Scientist: A glutamate just after two prolines stands out on our target, the universal stress protein UspA from Rhodobacterales.

The target sequence is: MFKSILLALDINDPDGAVRCTKAAVEMVTSQGASLHILNVVPDDGMAIVSASLKADHNETAVEASRAALRAWAQSNVPPELGPQLHVARGKIYDQILKTARKLNVDAIVVGAHNPELKDYLLGSNAARVARHAKQSVFVIR

The starting nanobody, numbered sequentially rather than by an antibody scheme, is: QLQLVESGGGLVQAGGSMRLSCAASRNIANYLVGWHRQAPGKQRELVAKIYREITNYADSVKGRFTISRDNTKNTVYLQMNSLKVEDTAVYYCAAFDPKSWKNYWGQGTQVTVSS

Here is the predicted structure of the unmutated complex.
Amino acid sequence: MFKSILLALDINDPDGAVRCTKAAVEMVTSQGASLHILNVVPDDGMAIVSASLKADHNETAVEASRAALRAWAQSNVPPELGPQLHVARGKIYDQILKTARKLNVDAIVVGAHNPELKDYLLGSNAARVARHAKQSVFVIR
Amino acid sequence: QLQLVESGGGLVQAGGSMRLSCAASRNIANYLVGWHRQAPGKQRELVAKIYREITNYADSVKGRFTISRDNTKNTVYLQMNSLKVEDTAVYYCAAFDPKSWKNYWGQGTQVTVSS
């Protein structure tokens, strides 16, 4: 069914990240798919300031994210799956869509949760990914 | 606990064939089993994996390597054909139990491909 799956993680939401990771692992295992894991370093009000700062500040944030993602994978993803790890910087939904297209994945796994919203509401990044993706999108509640 | 013991490694000429075995101390029919390798100075990489009847291979070995299992012997095999010098590495068997969410590793077996 699916041959290549992109798991988009929010490592700052550890409970949601665990649920998303378990779902992706089950899908990858049962279907013999390859697994890609993405963490996006978000641009915010600091992005405008970062454009006026030295490039080394952006590299430090990306390096920290890469280290955090590697640690997450070591603790939470079976190495038998051989996951490929990715870090991107920018708007979260946009980078998820771009990465999914670049890697030519068949499916995207994202979390539904936004801790500032009620449990039944879909977070804006998950909603935008589901709306705009060409791939199948699995939203994990 | 589950123990995994790799065997079948050794020295082989380029273009040759070799079969690795991963013998498990108990039933692994429902485990995800993978062969990984680590060449000197390089990161460990997944080479092949099998879950029940579903197999997957790294691009670098596709068409040359075949993973299979014999559940009556609790053993997973890696048949390596058309071996290249770059296949030289320590090969590790790993098993993942989805029910308990536990990983198990073997000790590794050396494969050396000479030109």

Colleague: Bear in mind that every structure and binding effect here is a prediction, not an experimental finding.

Scientist: Compare the I54L variant, in CDR2, with the starting nanobody, which has no reliable pose to show contacts. Which binds more tightly?

Colleague: The variant is predicted to, and it becomes the parent sequence. Leu54 rests against the target's Gln31 and Gly32, where leucine's shape may fit better.

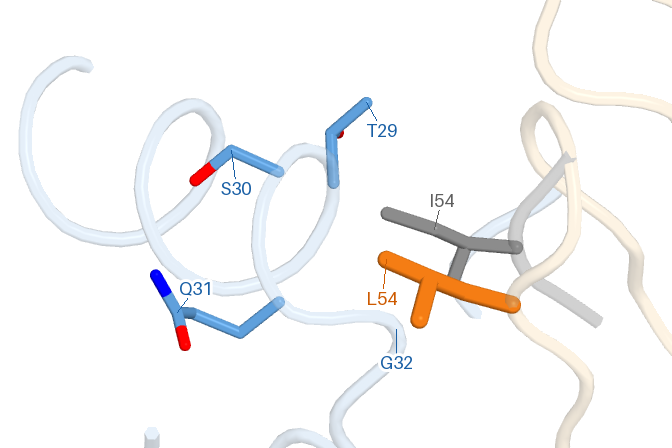
I54L near target Thr29, Ser30, Gln31 and Gly32, with the old side chain gray, the new one orange and target residues blue. Each close-up shows one of several predicted models, with close polar atoms joined by dashes; a bond that most other predictions lack is treated as absent in the text.

Scientist: Binder Asn56 hydrogen-bonds to the target's Gly32 backbone and touches Ser34, while Phe96 in CDR3 meets target Pro78 and Glu80. Does N56D/F96I weaken binding?

Colleague: Yes, predicted binding is far weaker, with no dependable pose. Either edit could be responsible.

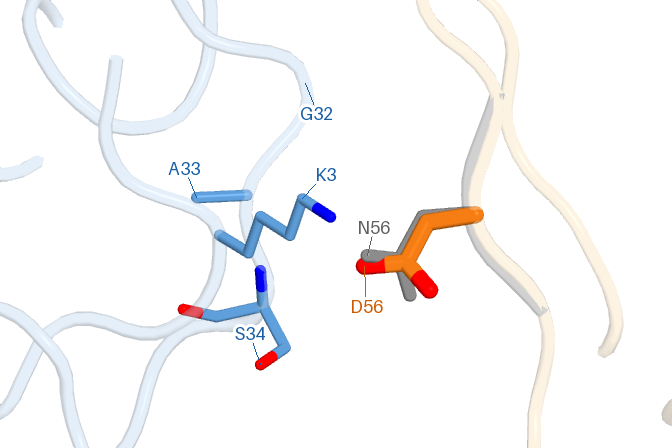
N56D overlaid on the earlier pose, near target Lys3, Gly32, Ala33 and Ser34.

Scientist: Suppose someone swaps in A95Y, where the CDR3 alanine grazes target Glu80. Is that an upgrade?

Colleague: No, a large predicted downgrade. The placement becomes uncertain, perhaps because tyrosine has no room.

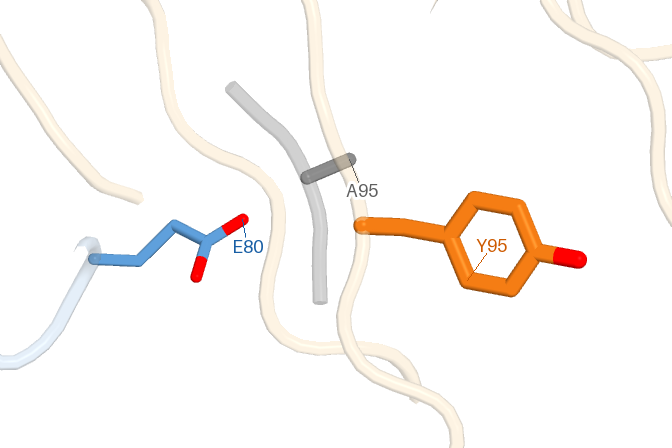
A95Y beside target Glu80.

Scientist: Leu32 in CDR1 touches target Thr29 and Glu80, and Asn103 in CDR3 also meets Glu80. Could L32E/N103Q tighten the hold?

Colleague: No, the modelled hold is far looser, without a settled pose. The new glutamate might repel Glu80, though neither edit is isolated.

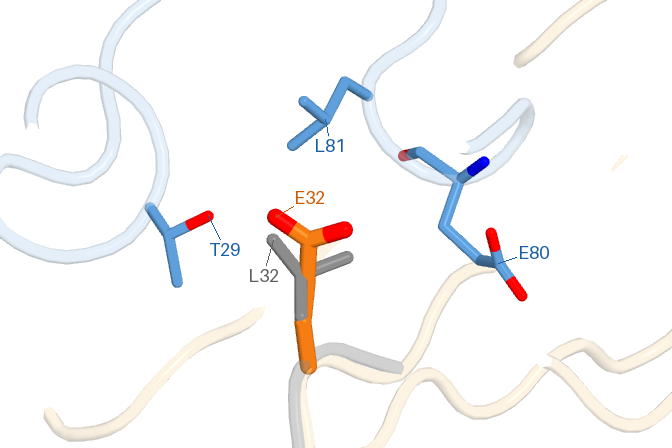
L32E overlaid on the earlier pose, near target Thr29, Glu80 and Leu81.

Scientist: Compare N103T, changing only that asparagine against target Glu80, with the parent sequence. Which binds more tightly?

Colleague: The parent sequence is expected to. The variant has no clear placement, and threonine's branching near the backbone may fit poorly.

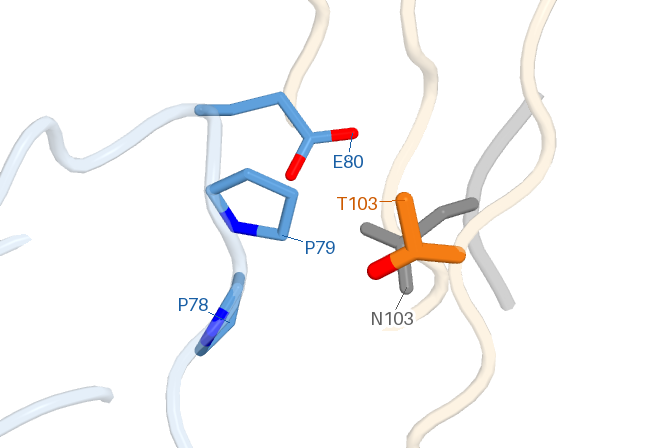
N103T near target Pro78, Pro79 and Glu80.

Scientist: Does L32Y/T55N weaken binding? Binder Leu32 lies against target Thr29 and Glu80, while Thr55 in CDR2 just brushes target Gly32.

Colleague: Yes, greatly, in the predictions, and no trustworthy pose emerges. Tyrosine may crowd the interface, but losing the threonine could also matter.

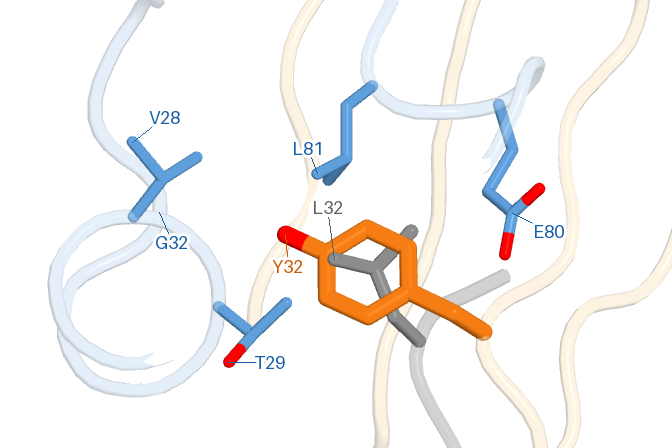
L32Y among target Val28, Thr29, Gly32, Glu80 and Leu81.

Scientist: Suppose Y51H replaces the CDR2 tyrosine resting on target Thr29 and Ser30. An upgrade?

Colleague: No, a computed downgrade, with the pose in doubt. A smaller, more polar ring may cover that helix less well.

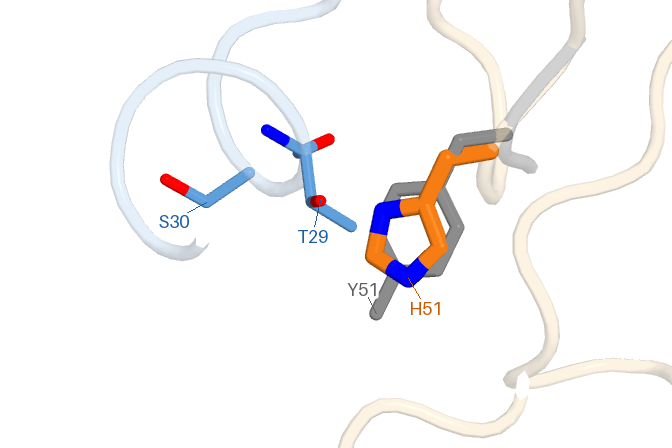
Y51H beside target Thr29 and Ser30.

Scientist: Could N103S, again at the asparagine touching target Glu80, give a tighter hold?

Colleague: Yes, the predicted hold tightens, and this becomes the parent sequence. Ser103 hydrogen-bonds to Glu80, although binder Asn56 loses contact with target Ser34. A compact hydroxyl donor probably suits the carboxylate.

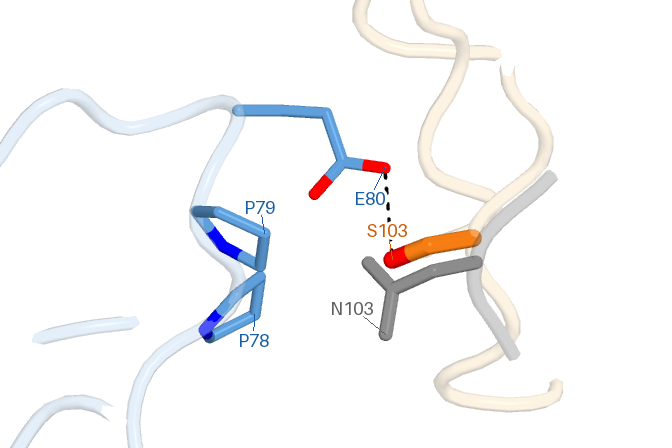
N103S near target Pro78, Pro79 and Glu80.

Scientist: Binder Leu32 now touches target Thr29, Glu80 and Leu81, and binder Tyr51 meets Thr29 and Ser30. Which binds more tightly, L32V/Y51F or the parent sequence?

Colleague: The variant, by prediction, so both edits carry forward. Val32 keeps Thr29 and Leu81, Phe51 keeps Thr29, and binder Asn56 regains target Ser34. Valine may leave Glu80 more room, but the credit cannot be divided.

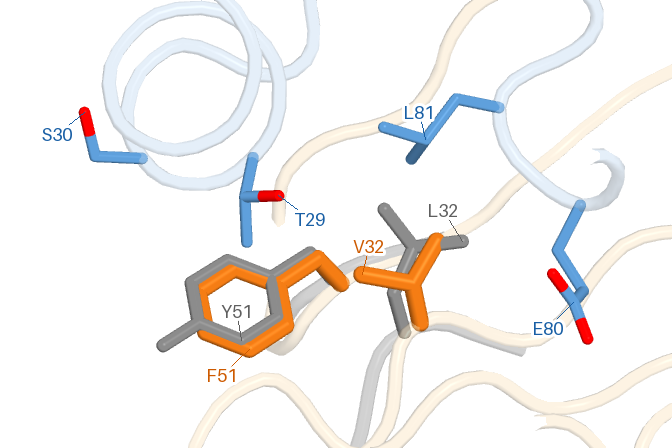
L32V/Y51F near target Thr29, Ser30, Glu80 and Leu81.

Scientist: Does L54F, at the leucine against target Gln31 and Gly32, make a weaker binder?

Colleague: Yes, far weaker as modelled. Phe54 keeps both contacts and adds target Ser30, so the contacts don't explain the loss.

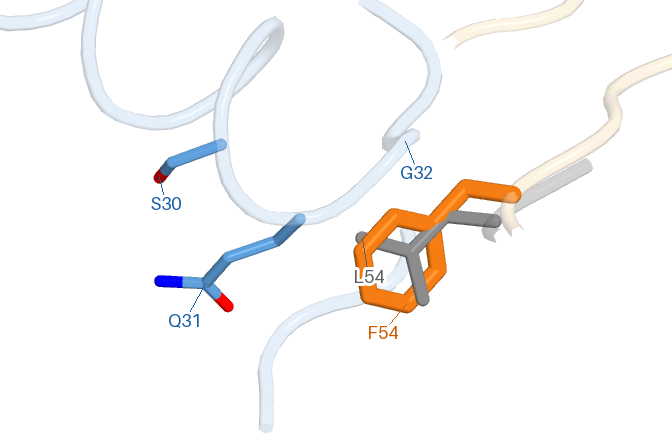
L54F beside target Ser30, Gln31 and Gly32.

Scientist: Binder Asn56 now hydrogen-bonds to the backbones of target Lys3 and Gly32 and touches Ser34. Would N56D alone be an upgrade?

Colleague: No, a predicted downgrade. Asp56 keeps Ser34 but loses the hydrogen bonds, while binder Lys49 gains contact with target Leu81. The likely reason is that aspartate cannot donate to backbone carbonyls as asparagine can.

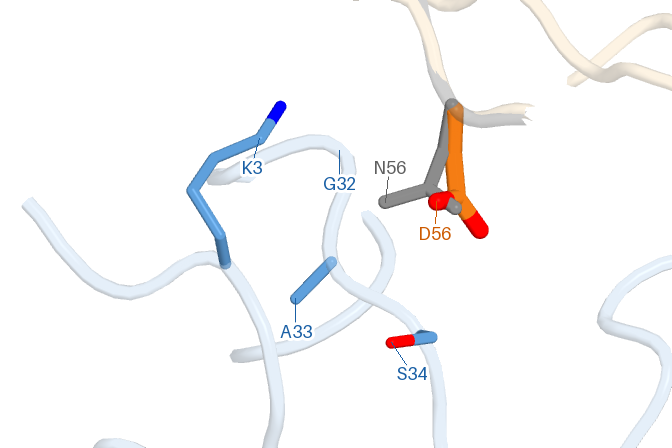
N56D near target Lys3, Gly32, Ala33 and Ser34.

Scientist: In CDR3, Phe96 touches target Val25, Pro78 and Glu80, while Lys102 has no lasting contact. Could F96W/K102D tighten the hold?

Colleague: Yes, the computed hold is tighter, giving a new parent sequence. Trp96 additionally reaches target Thr29 and Leu81, Asp102 has no steady partner, and binder Trp105 gains a hydrogen bond to Glu80. Binder Val32, Ala94 and Trp101 lose target Thr29, Glu80 and Lys22, respectively. The broader ring plausibly covers this patch better, though the charge change may contribute.

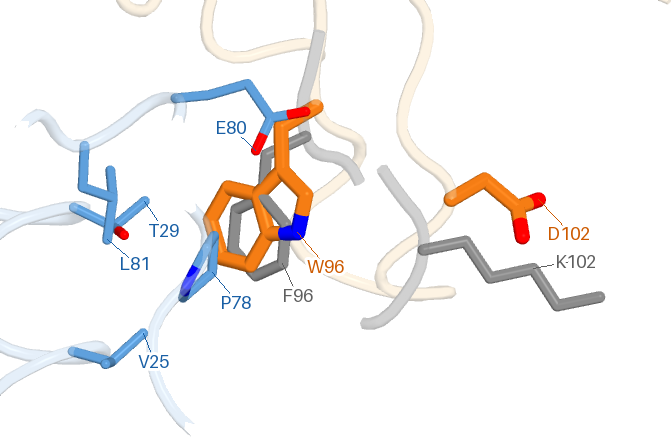
F96W/K102D with target Val25, Thr29, Pro78, Glu80 and Leu81.

Scientist: Compare S103V, replacing the serine hydrogen-bonded to target Glu80, with the parent sequence. Which binds more tightly?

Colleague: The parent sequence, by a wide predicted margin. Val103 touches target Pro79 and Glu80 without a hydrogen bond. Binder Ala94 regains Glu80, but Trp105 loses it, and binder Thr55 loses its backbone hydrogen bond to target Lys3. A branched, nonpolar group probably leaves the carboxylate unsatisfied.

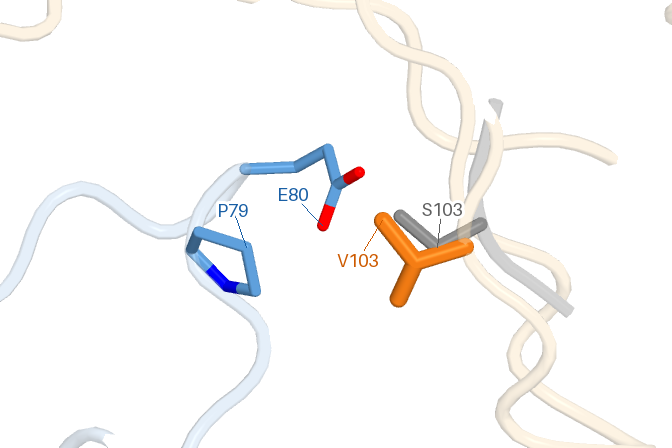
S103V beside target Pro79 and Glu80.

Scientist: Does F51Y, restoring tyrosine where phenylalanine rests on target Thr29, weaken binding?

Colleague: No, predicted binding is about unchanged, and Phe51 stays. Tyr51 still touches Thr29, although binder Thr55 loses its bond to target Lys3. The hydroxyl seems dispensable.

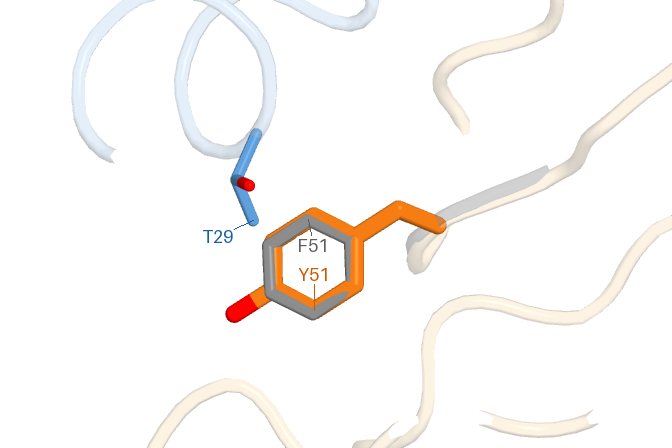
F51Y beside target Thr29.

Scientist: Suppose F51T replaces that ring against target Thr29. Is that an upgrade?

Colleague: No, a steep modelled downgrade. Thr51 only skims target Thr29 and Gly32, probably being too short to fill the space.

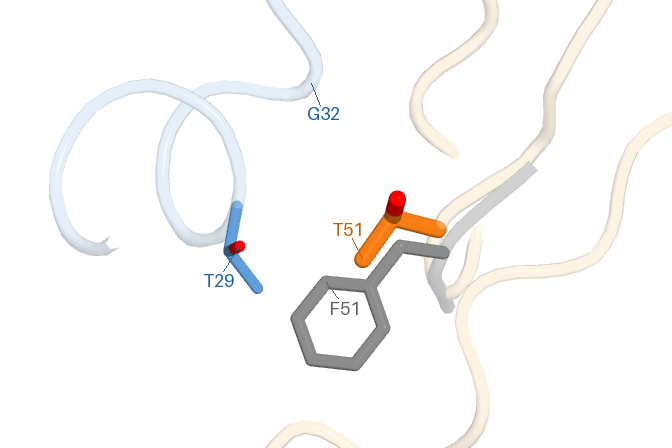
F51T near target Thr29 and Gly32.

Scientist: In CDR2, Lys49 hydrogen-bonds to the target's Ala33 backbone, and the Thr55 backbone bonds to target Lys3. Could K49I/T55P tighten the hold?

Colleague: No, the expected hold is much looser, and the pose unresolved. Isoleucine lacks lysine's donor group and proline constrains the backbone, so either might disrupt those bonds.

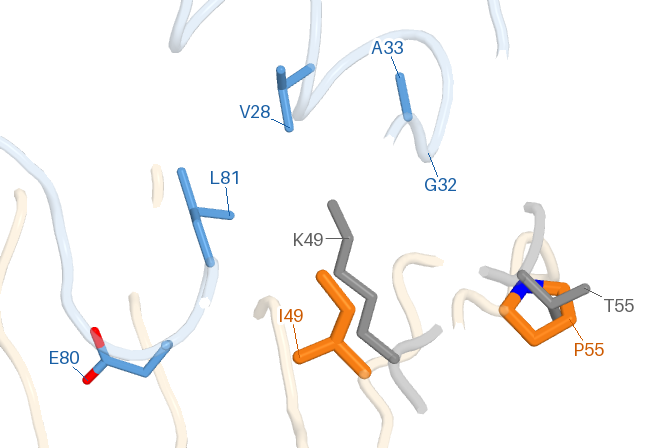
K49I/T55P with target Val28, Gly32, Ala33, Glu80 and Leu81.

Scientist: Compare K49F/T55Y, changing those same partners of target Ala33 and Lys3, with the parent sequence. Which binds more tightly?

Colleague: The predictions strongly favor the parent sequence. The variant lacks a reliable placement, perhaps through added bulk or the missing lysine bond.

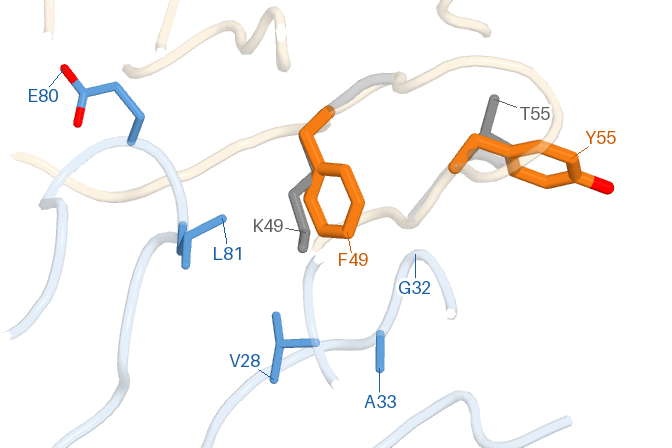
K49F/T55Y overlaid on the earlier pose, near target Val28, Gly32, Ala33, Glu80 and Leu81.

Scientist: Does S103N, restoring asparagine where serine bonds to target Glu80, weaken binding?

Colleague: Yes, computed binding is weaker. Asn103 touches and hydrogen-bonds to Glu80, and binder Ala94 touches it too, but binder Trp105 loses both its bond and its packing there. The larger side chain may displace that tryptophan.

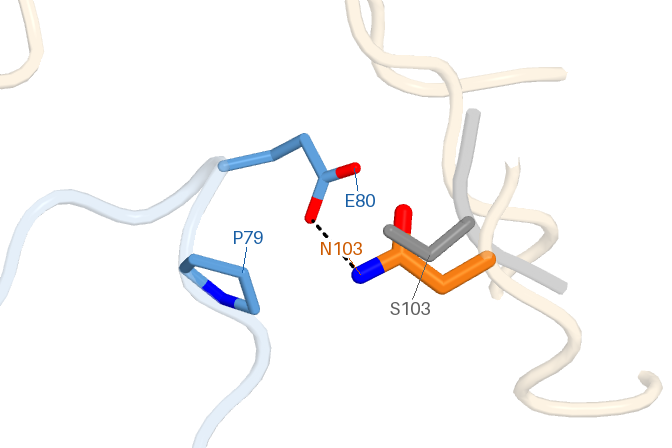
S103N beside target Pro79 and Glu80.

Scientist: Which design is best overall?

Colleague: The one carrying L32V/Y51F/I54L/F96W/K102D/N103S, predicted to bind far better than the start, with a confidently modelled interface.

Its sequence is: QLQLVESGGGLVQAGGSMRLSCAASRNIANYVVGWHRQAPGKQRELVAKIFRELTNYADSVKGRFTISRDNTKNTVYLQMNSLKVEDTAVYYCAAWDPKSWDSYWGQGTQVTVSS

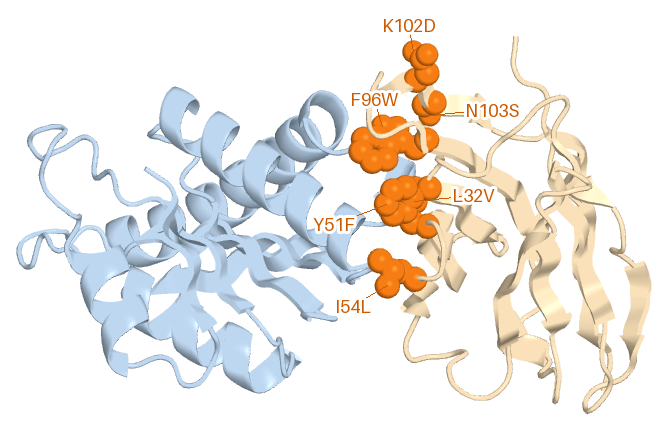
The final complex, with the target pale blue, the binder pale orange and side chains that differ from the start as orange spheres.

Scientist: What does this target want from a binder?

Colleague: The predictions favor hydrogen-bond donors around target Glu80, namely a small serine at binder position 103 alongside framework Trp105. They favor an aromatic at 96 over target Val25, Thr29, Pro78 and Leu81, with a modest hydrophobic residue at 32, although Trp96 and Val32 each arrive with another edit.

In CDR2, they favor phenylalanine or tyrosine at 51 against target Thr29, and leucine at 54 against target Gln31 and Gly32. Binder Lys49 and Asn56 bond to the target backbone, while the binder's Thr55 backbone engages target Lys3.

They disfavor threonine, valine or asparagine at binder position 103, histidine or threonine at 51, aspartate at 56, phenylalanine at 54 and tyrosine at 95. Replacing Lys49 and Thr55 together also fares poorly, as do the paired edits that put glutamate or tyrosine at 32.